Researcher: The target is bacterial 50S ribosomal protein L30: MTKTTTGKGMGKMVRVTQVRSAIGGTTRQRESLRGLGLRRIGASAIVQDNPANRGLIRRVQHLLAVEE

The starting antibody Fv, numbered sequentially along each chain, is: VH: QVQLQQSGAELVKPGASVKLSCTPSGFTETFLIIQWVKQRPEQGLEWIGRINLSNGYTKYDPKFQGKATITADTSSNTAYLQLSSLTSEDTAVYYCASKALLLGGDDDKQYWGQGTTVTVSS VL: DIEMTQSPSSLGVSVGEKVTMSCKSSQNLLDEKNKISGLAWYQQKPGQSPKLLIYWASIRESGVPDRFTGTGSGTDFTLTISSVKAEDLAVYYCQQHYSNPRTFGAGTKLELK

Structure prediction before any mutation:
């Protein structure tokens, strides 16, 4: 469902927090943090646990703390 | 099949330390978070803390800082809970539970170990 | 710490009855951006490990029967079992997962009459 209904029919949600610097990382790693809405150490976001976000999280998992 | 295997029961003396283990198996993801939960006899549940197995990042309930140390060994994919300076208040069942991002299917849920009973006998 | 208060402490029911139990938090658990509340429900049967039933207040964990329903937001939450089965006899705990440290309520024990 690509239209309009946010909050309804939501799947799993996870909280991700950036806990380490992206300095020295690859472009793909920095893009993955941006895709998660994370811009600096201490930033947090709640994202859907879907294949796209899992891919982003996996690329930068060494920089993250993941919570439910 | 997915499971968390915990180490066996411990009978220990006051003042001693104990180190409990929790080993995941059957997970298709290598990205796991292990939580530790305490349950005293006929009491409720207390969250101790957690560790990301991939990077070693930990978070503790402040009530357990100084009492509990959570570590991991990436070569064995095992999380540990060390309890120091044991007293009768530490007599409890200690559970580990997974938090993971899993790719669909039945793996896409929280798993709990069987619990490890620690008895501190004066 | 966020304190979680459950009521009642114990509840006697017959198979087939609808059951509700309450969980209240000392602080607001609502994430304003996403409009979701960080509240989970756990089931613990005698001699067994806890089992996650509900998280984010209303989302059922995979494999949990749909007779279990979580509702509520902010500070007031309810777990409903639409038609109790004998296998549902357990202690039910709420837990906030809004902030660290995570904290549990004291539990509601569900017993058969």
């Amino acid at each position: 469902m690509t239209k309009t209904t946010t909050g309804k029919g939501m799947g799993k949600m996870v909280r991700v927090t950036q806990v380490r610097s992206a300095i020295g990382g690859t472009t793909r790693q920095r893009e993955s943090l941006r895709g998660l809405g994370l811009r600096r150490i201490g930033a947090s976001a709640i994202v859907q646990d879907n294949p796209a976000n899992r891919g982003l999280i996996r690329r930068v998992q060494h920089l993250l703390a993941v919570e439910e | 099949q997915v499971q968390l295997q915990q180490s066996g029961a411990e009978l220990v003396k006051p003042g001693a330390s104990v180190k409990l283990s929790c080993t995941p198996s059957g997970f298709t993801e290598t990205f796991l978070i292990i939580q530790w939960v305490k349950q005293r006899p006929e009491q409720g549940l207390e969250w101790i803390g957690r560790i990301n197995l991939s990077n070693g990042y930990t978070k503790y309930d402040p009530k357990f800082q100084g009492k509990a140390t959570i570590t991991a060994d990436t070569s064995s994919n095992t999380a540990y809970l060390q309890l120091s300076s044991l007293t009768s208040e530490d007599t409890a069942v200690y559970y580990c539970a997974s938090k993971a991002l899993l790719l669909g299917g039945d793996d896409d849920k929280q798993y709990w170990g069987q619990g490890t009973t620690v008895t501190v006998s004066s | 710490d966020i304190e979680m208060t459950q009521s009642p402490s114990s509840l006697g029911v017959s198979v087939g009855e609808k059951v509700t139990m309450s969980c209240k938090s000392s602080q607001n658990l609502l994430d304003e951006k996403n409009k979701i509340s960080g509240l989970a429900w756990y089931q613990q049967k005698p001699g067994q490990s806890p089992k996650l039933l509900i998280y984010w207040a209303s989302i059922r964990e995979s494999g949990v029967p749909d007779r279990f329903t979580g509702t509520g937001s902010g500070t007031d939450f309810t777990l409903t079992i639409s038609s109790v089965k004998a296998e549902d006899l357990a202690v039910y705990y709420c837990q906030q997962h809004y902030s660290n440290p995570r904290t549990f309520g004291a539990g509601t024990k569900l017993e058969l009459k």

Modeller: All structures and binding effects here are computed, and only experiments could confirm them.

Researcher: Round one is heavy Phe31→Tyr + light Arg102→Gly. The phenylalanine rests on target Ile57, Gln61 and Val66, and the arginine pairs with target Glu67, close to Arg15. Does this strengthen binding?

Modeller: No, predicted binding weakens sharply, and no reliable pose emerges. Losing the salt bridge or adding a hydroxyl at a largely nonpolar patch could be responsible.

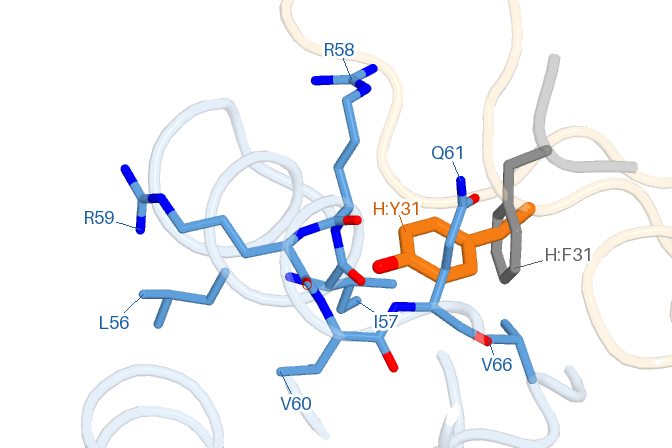
Heavy Phe31→Tyr, overlaid on the earlier pose near target Ile57, Gln61 and Val66, with the old side chain gray, the new one orange and target residues blue. Dashes in these pictures mark polar contacts in a single prediction; a bond that most other predictions lack is treated as absent in the text.

Researcher: Next is heavy Phe31→Tyr + heavy Arg50→Gly + heavy Leu101→Tyr. Arg50 also pairs with target Glu67, and Leu101 lies against target Val66. Where does this land relative to the starting design?

Modeller: Below it in the prediction, again with uncertain placement. Both variants share Tyr31, but both also remove a partner of Glu67, so the cause stays open.

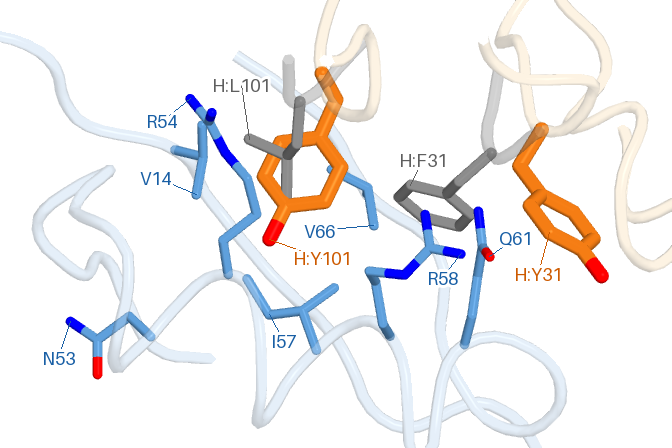
Heavy Leu101→Tyr and Phe31→Tyr near target Ile57, Gln61 and Val66.

Researcher: Take heavy Lys99→Arg + heavy Gly104→Gln + light Ile36→Val. Lys99 touches target Glu68, Gly104 grazes target Arg54, and Ile36 meets target Met10 and Met13. Does this variant bind less well?

Modeller: No, it is predicted to bind better and becomes the baseline. Arg99 forms a salt bridge with Glu68, Gln104 rests against Arg54, and Val36 keeps only Met13. The new charge pair may help, though no change is isolated.

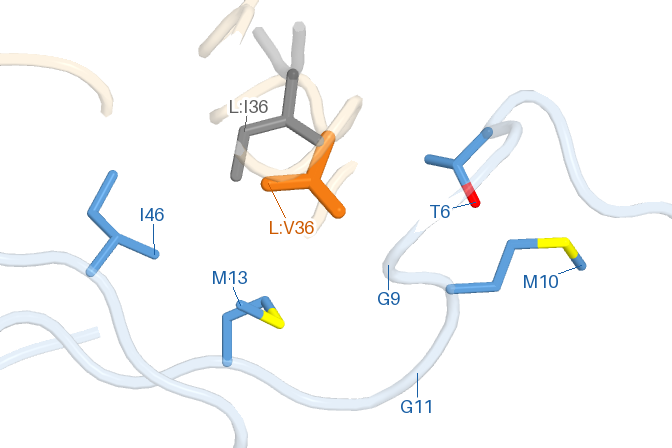
Light Ile36→Val beside target Met10 and Met13.

Researcher: Now heavy Asn52→Arg + light Arg60→Pro + light Arg102→Asn. Asn52 hydrogen-bonds to the backbone of target Leu64, Arg60 has no lasting contact, and Arg102 holds target Glu67. Is binding stronger than the baseline's?

Modeller: No, computed binding is far weaker, with no dependable pose. Asparagine cannot replace the charge at Glu67, although the bulkier residue at 52 or the proline could also hurt.

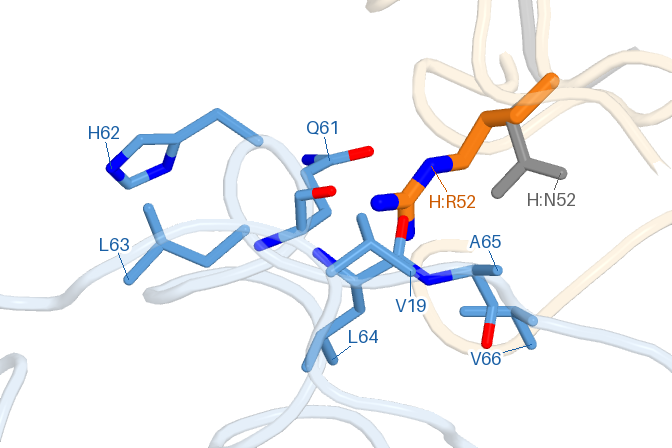
Heavy Asn52→Arg, overlaid on the earlier pose near target Leu64 and Ala65.

Researcher: Where does heavy Leu101→Ala + light Ser99→Asp + light Arg102→Leu land? Leu101 now covers target Val66, Glu67 and Glu68, Ser99 brushes target Arg15, and Arg102 has its salt bridge.

Modeller: Far below the baseline, by prediction, and the pose is unresolved. Alanine offers less packing surface, and trading an arginine for leucine while adding an aspartate probably suits the target's acidic end poorly.

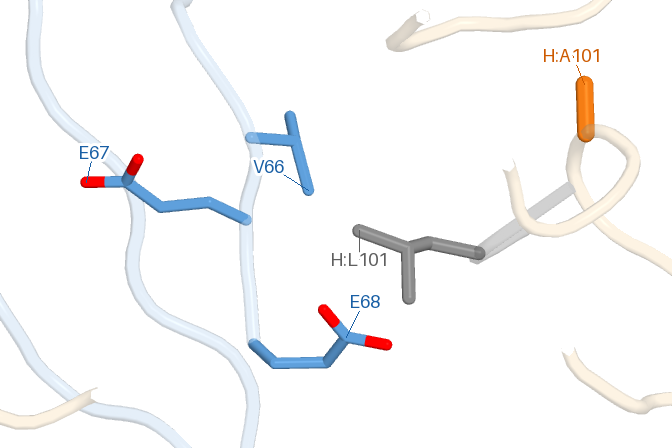
Heavy Leu101→Ala, overlaid on the earlier pose by target Val66, Glu67 and Glu68.

Researcher: Heavy Gln110→Tyr replaces a residue that only just reaches target Glu68. Does it bind less well?

Modeller: Yes, less well in the model. The ring does pack against Glu68, so more contact is not enough. A flexible amide may suit that carboxylate better.

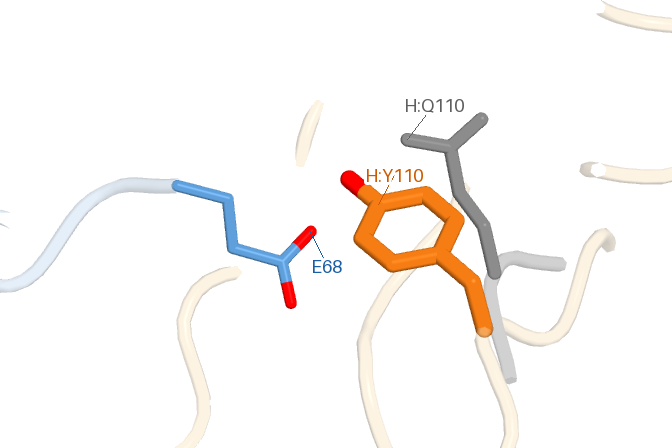
Heavy Gln110→Tyr beside target Glu68.

Researcher: Consider heavy Ile33→Pro + heavy Asn52→Arg + heavy Asn55→Thr. Ile33 sits on target Val66, both asparagines bond to target Leu64's backbone, and Asn55's backbone bonds to target Arg20. Does binding improve?

Modeller: No, it is expected to weaken. Arg52 bonds to Leu64 and target Gln61, but Thr55 loses hold and Pro33 hardly touches. The pose shifts, drawing heavy Leu101 and Leu102 off target Val66, Ile57 and Arg58, which may outweigh the gains.

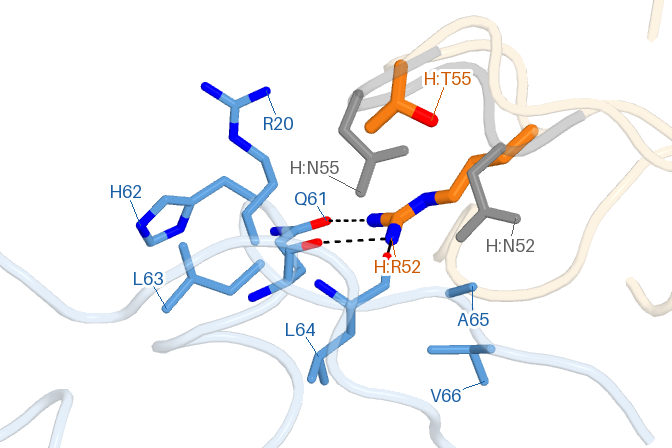
Heavy Asn52→Arg and Asn55→Thr near target Arg20, Gln61 and Leu64.

Researcher: Heavy Glu29 forms a salt bridge with target Arg58. Where does Glu29→Phe land?

Modeller: On par with the baseline in predicted binding, and it is not kept. Phe29 finds no stable partner, and heavy Leu102 loses its bond to Arg58. The salt bridge seems dispensable, perhaps because water competes for it.

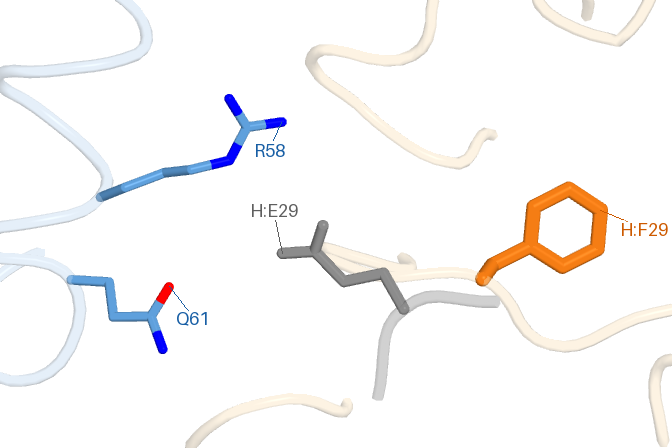
Heavy Glu29→Phe near target Arg58 and Gln61.

Researcher: Then heavy Asn52→Ser + heavy Tyr57→Asp. Asn52 has its bond to target Leu64, and Tyr57 lies on target Val19 and Ala65. Does this bind less well?

Modeller: No, modelled binding is better, and both changes join the baseline. Ser52 only skims Leu64 and Asp57 keeps Val19, while heavy Leu101 gains target Val14 and heavy Gln104 bonds to target Arg54. Smaller side chains in this CDR-H2 loop may let the antibody settle better.

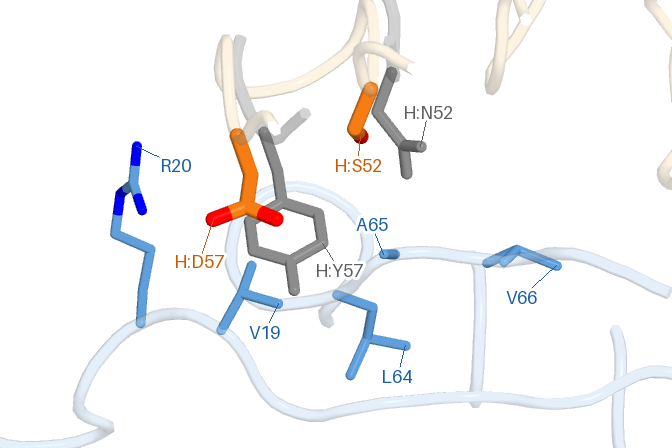
Heavy Tyr57→Asp and Asn52→Ser near target Val19, Arg20 and Leu64.

Researcher: Heavy Ile33 now makes only glancing contact with target Ala65, Val66 and Glu67. Does Ile33→Ala strengthen binding?

Modeller: Yes, stronger binding is predicted, so it is carried forward. The pose shifts, and Ala33 hydrogen-bonds to Val66, backbone to backbone. Heavy Ser52, Ser54 and Asn55 gain contacts with target Leu64, Gln61 and His62, respectively, though heavy Leu101 and Leu102 lose packing. The branched isoleucine probably held the backbone away from the target's strand.

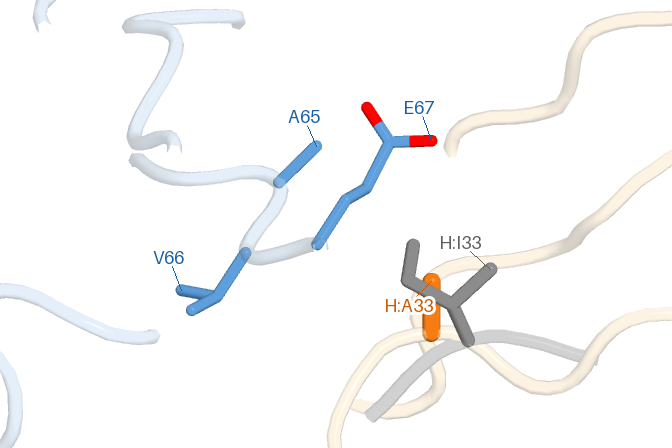
Heavy Ile33→Ala beside target Ala65, Val66 and Glu67.

Researcher: Light Ser58 has no regular contact with the target. Where does Ser58→Asn land?

Modeller: Level with the baseline, as computed, so serine stays. Asparagine finds no partner either, and a new backbone bond from heavy Asp108 to target Lys12 brings no evident benefit.

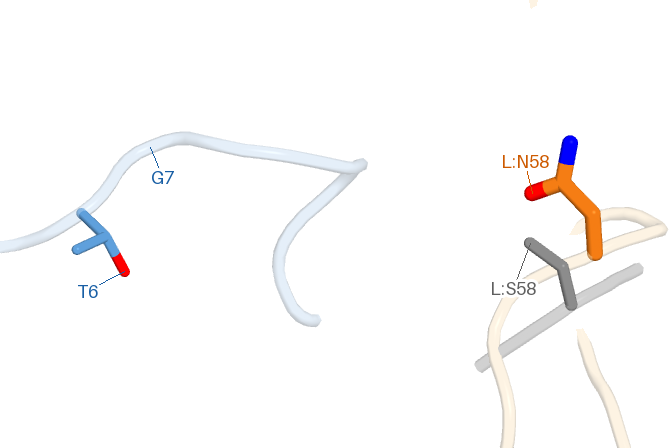
Light Ser58→Asn with target Thr6 and Gly7.

Researcher: Next comes heavy Asn55→His + heavy Arg99→Lys + light Asn34→Phe. Asn55 bonds to target Arg20, His62 and Leu64, Arg99 pairs with target Glu68 near Lys12, and Asn34 touches target Ile46. Does this bind less well?

Modeller: Yes, much less well by prediction, with no trustworthy pose. Histidine may not reproduce asparagine's bonds, and lysine earlier made no bridge to Glu68, but the phenylalanine could contribute too.

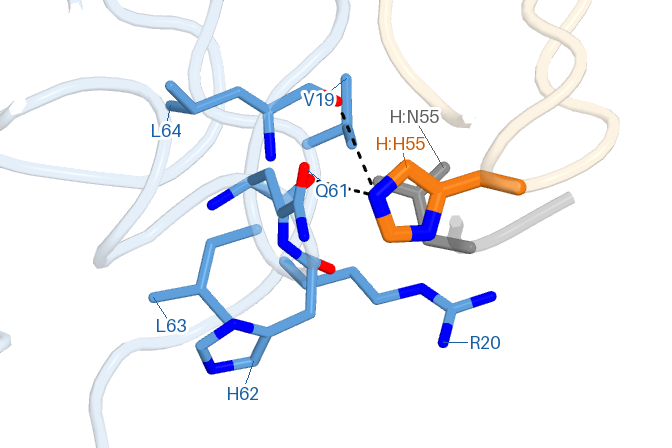
Heavy Asn55→His near target Arg20, His62 and Leu64.

Researcher: Heavy Asn55→Pro + heavy Arg99→Ser + light Arg102→Gly alters that same asparagine and the arginines holding target Glu68 and Glu67. Is binding stronger?

Modeller: No, predicted binding drops steeply. Pro55 stays against target Arg20 and His62 but loses the bonds to the His62 and Leu64 backbone. Both salt bridges go, and the shifted pose breaks heavy Ala33's bond to target Val66. These losses likely add up.

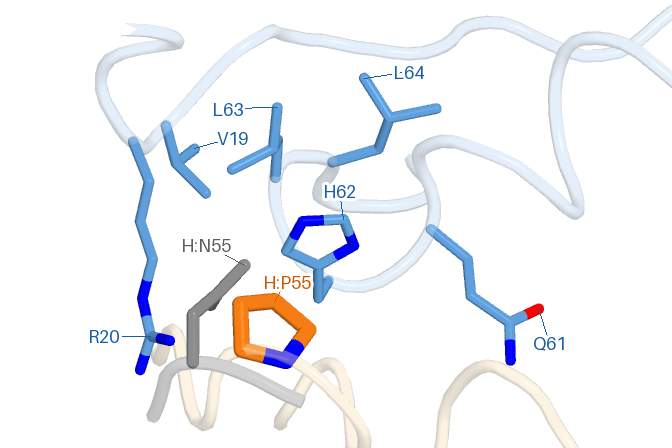
Heavy Asn55→Pro near target Arg20, His62 and Leu64.

Researcher: Where does heavy Leu102→Asn + heavy Asp108→Tyr land? The leucine grazes target Arg54, and the aspartate bridges target Lys12 and Arg54 while sitting near target Asp49.

Modeller: Below the baseline in the model. Asn102 loses contact, and Tyr108 packs on target Val14 and Asp49. Heavy Asp107 takes over Lys12, but hydrogen bonds to target Val66, Arg15 and Glu67 disappear. Relieving the repulsion from Asp49 apparently does not repay those losses.

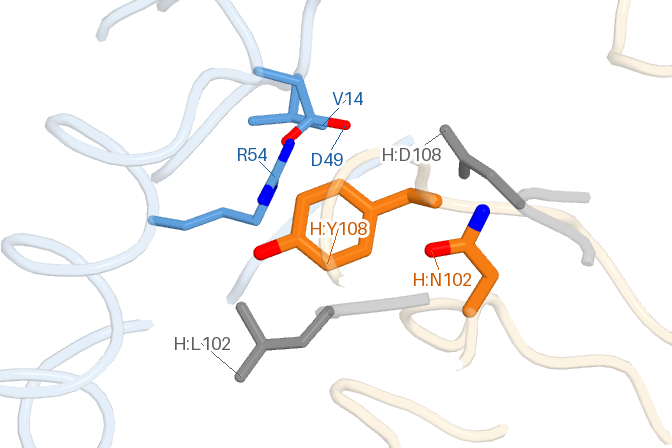
Heavy Asp108→Tyr and Leu102→Asn near target Val14, Asp49 and Arg54, with the old binder overlaid on the new pose.

Researcher: Heavy Asp57 touches target Val19. Does Asp57→Phe bind less well?

Modeller: Yes, it is computed to bind less well. The ring adds contact with target Ala65, as tyrosine did, while heavy Asp108 loses its bridge to target Arg54. With target Arg20 nearby, a small acid may fit better than an aromatic ring.

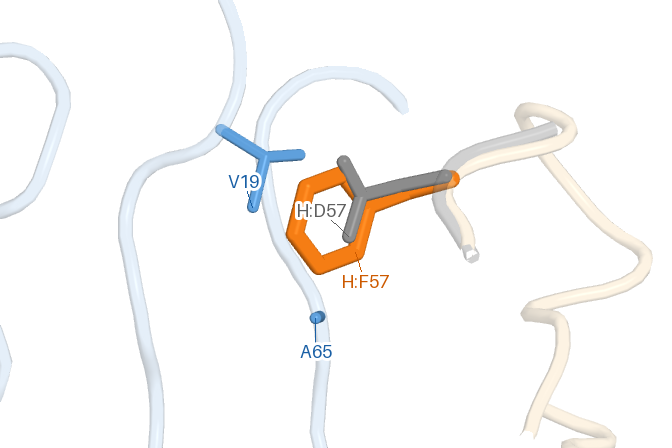
Heavy Asp57→Phe beside target Val19 and Ala65.

Researcher: Heavy Thr30 makes no sustained contact. Does Thr30→Ile strengthen binding?

Modeller: Yes, the prediction is stronger binding, and the change is kept. Ile30 nestles against target Arg54, Ile57, Arg58 and Gln61, and heavy Leu32 gains target Glu68. Isoleucine probably covers nonpolar surface on this helix, including the arginines' carbon stems.

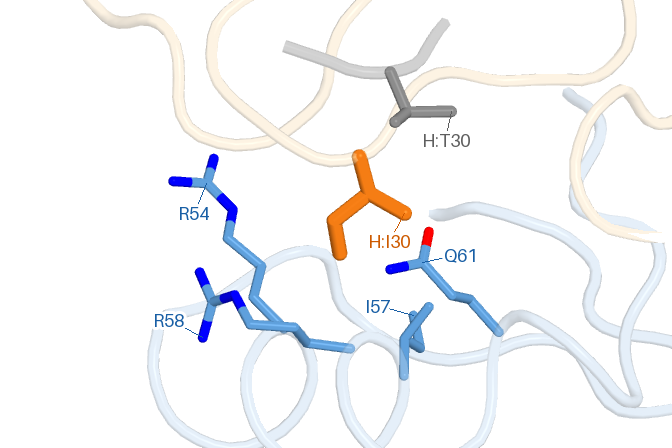
Heavy Thr30→Ile against target Arg54, Ile57, Arg58 and Gln61, with the old binder overlaid on the new pose.

Researcher: Which design is best overall?

Modeller: That one, with a confident pose and far better predicted binding than the start. It carries heavy Thr30→Ile + Ile33→Ala + Asn52→Ser + Tyr57→Asp + Lys99→Arg + Gly104→Gln, and light Ile36→Val: VH: QVQLQQSGAELVKPGASVKLSCTPSGFTEIFLAIQWVKQRPEQGLEWIGRISLSNGDTKYDPKFQGKATITADTSSNTAYLQLSSLTSEDTAVYYCASRALLLQGDDDKQYWGQGTTVTVSS VL: DIEMTQSPSSLGVSVGEKVTMSCKSSQNLLDEKNKVSGLAWYQQKPGQSPKLLIYWASIRESGVPDRFTGTGSGTDFTLTISSVKAEDLAVYYCQQHYSNPRTFGAGTKLELK

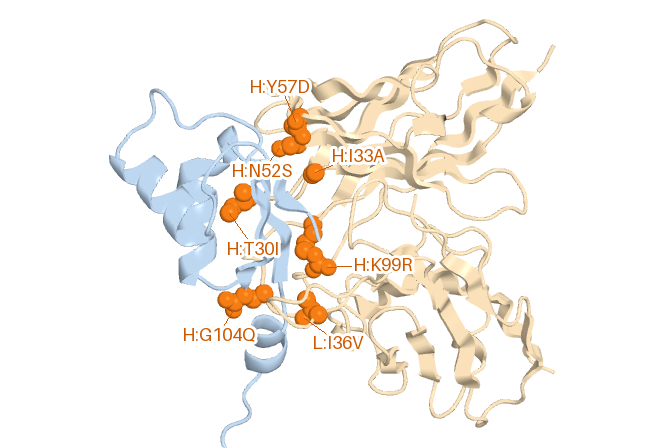
The final complex, with the target pale blue, the binder pale orange and the changed side chains as orange spheres.

Researcher: What does this target want from a binder?

Modeller: The predictions favor arginines at heavy 50 and light 102 for target Glu67, and at heavy 99 for target Glu68. Every variant replacing light Arg102 fares far worse, though it never changes alone. Along the target's Leu64 to Val66 strand, they favor compact residues that allow backbone hydrogen bonds: heavy Ala33, Ser52 and Asn55.

They also favor nonpolar heavy Ile30 on the helix around target Ile57, and acids facing basic residues: heavy Asp57, which ends up paired with target Arg20, and heavy Asp108 at target Lys12. Light Val36 and Trp56 cover target Met13 throughout the final interface. Avoid stripping the arginines, crowding the strand, or placing aromatic rings at heavy 57 or 110 merely to add contact.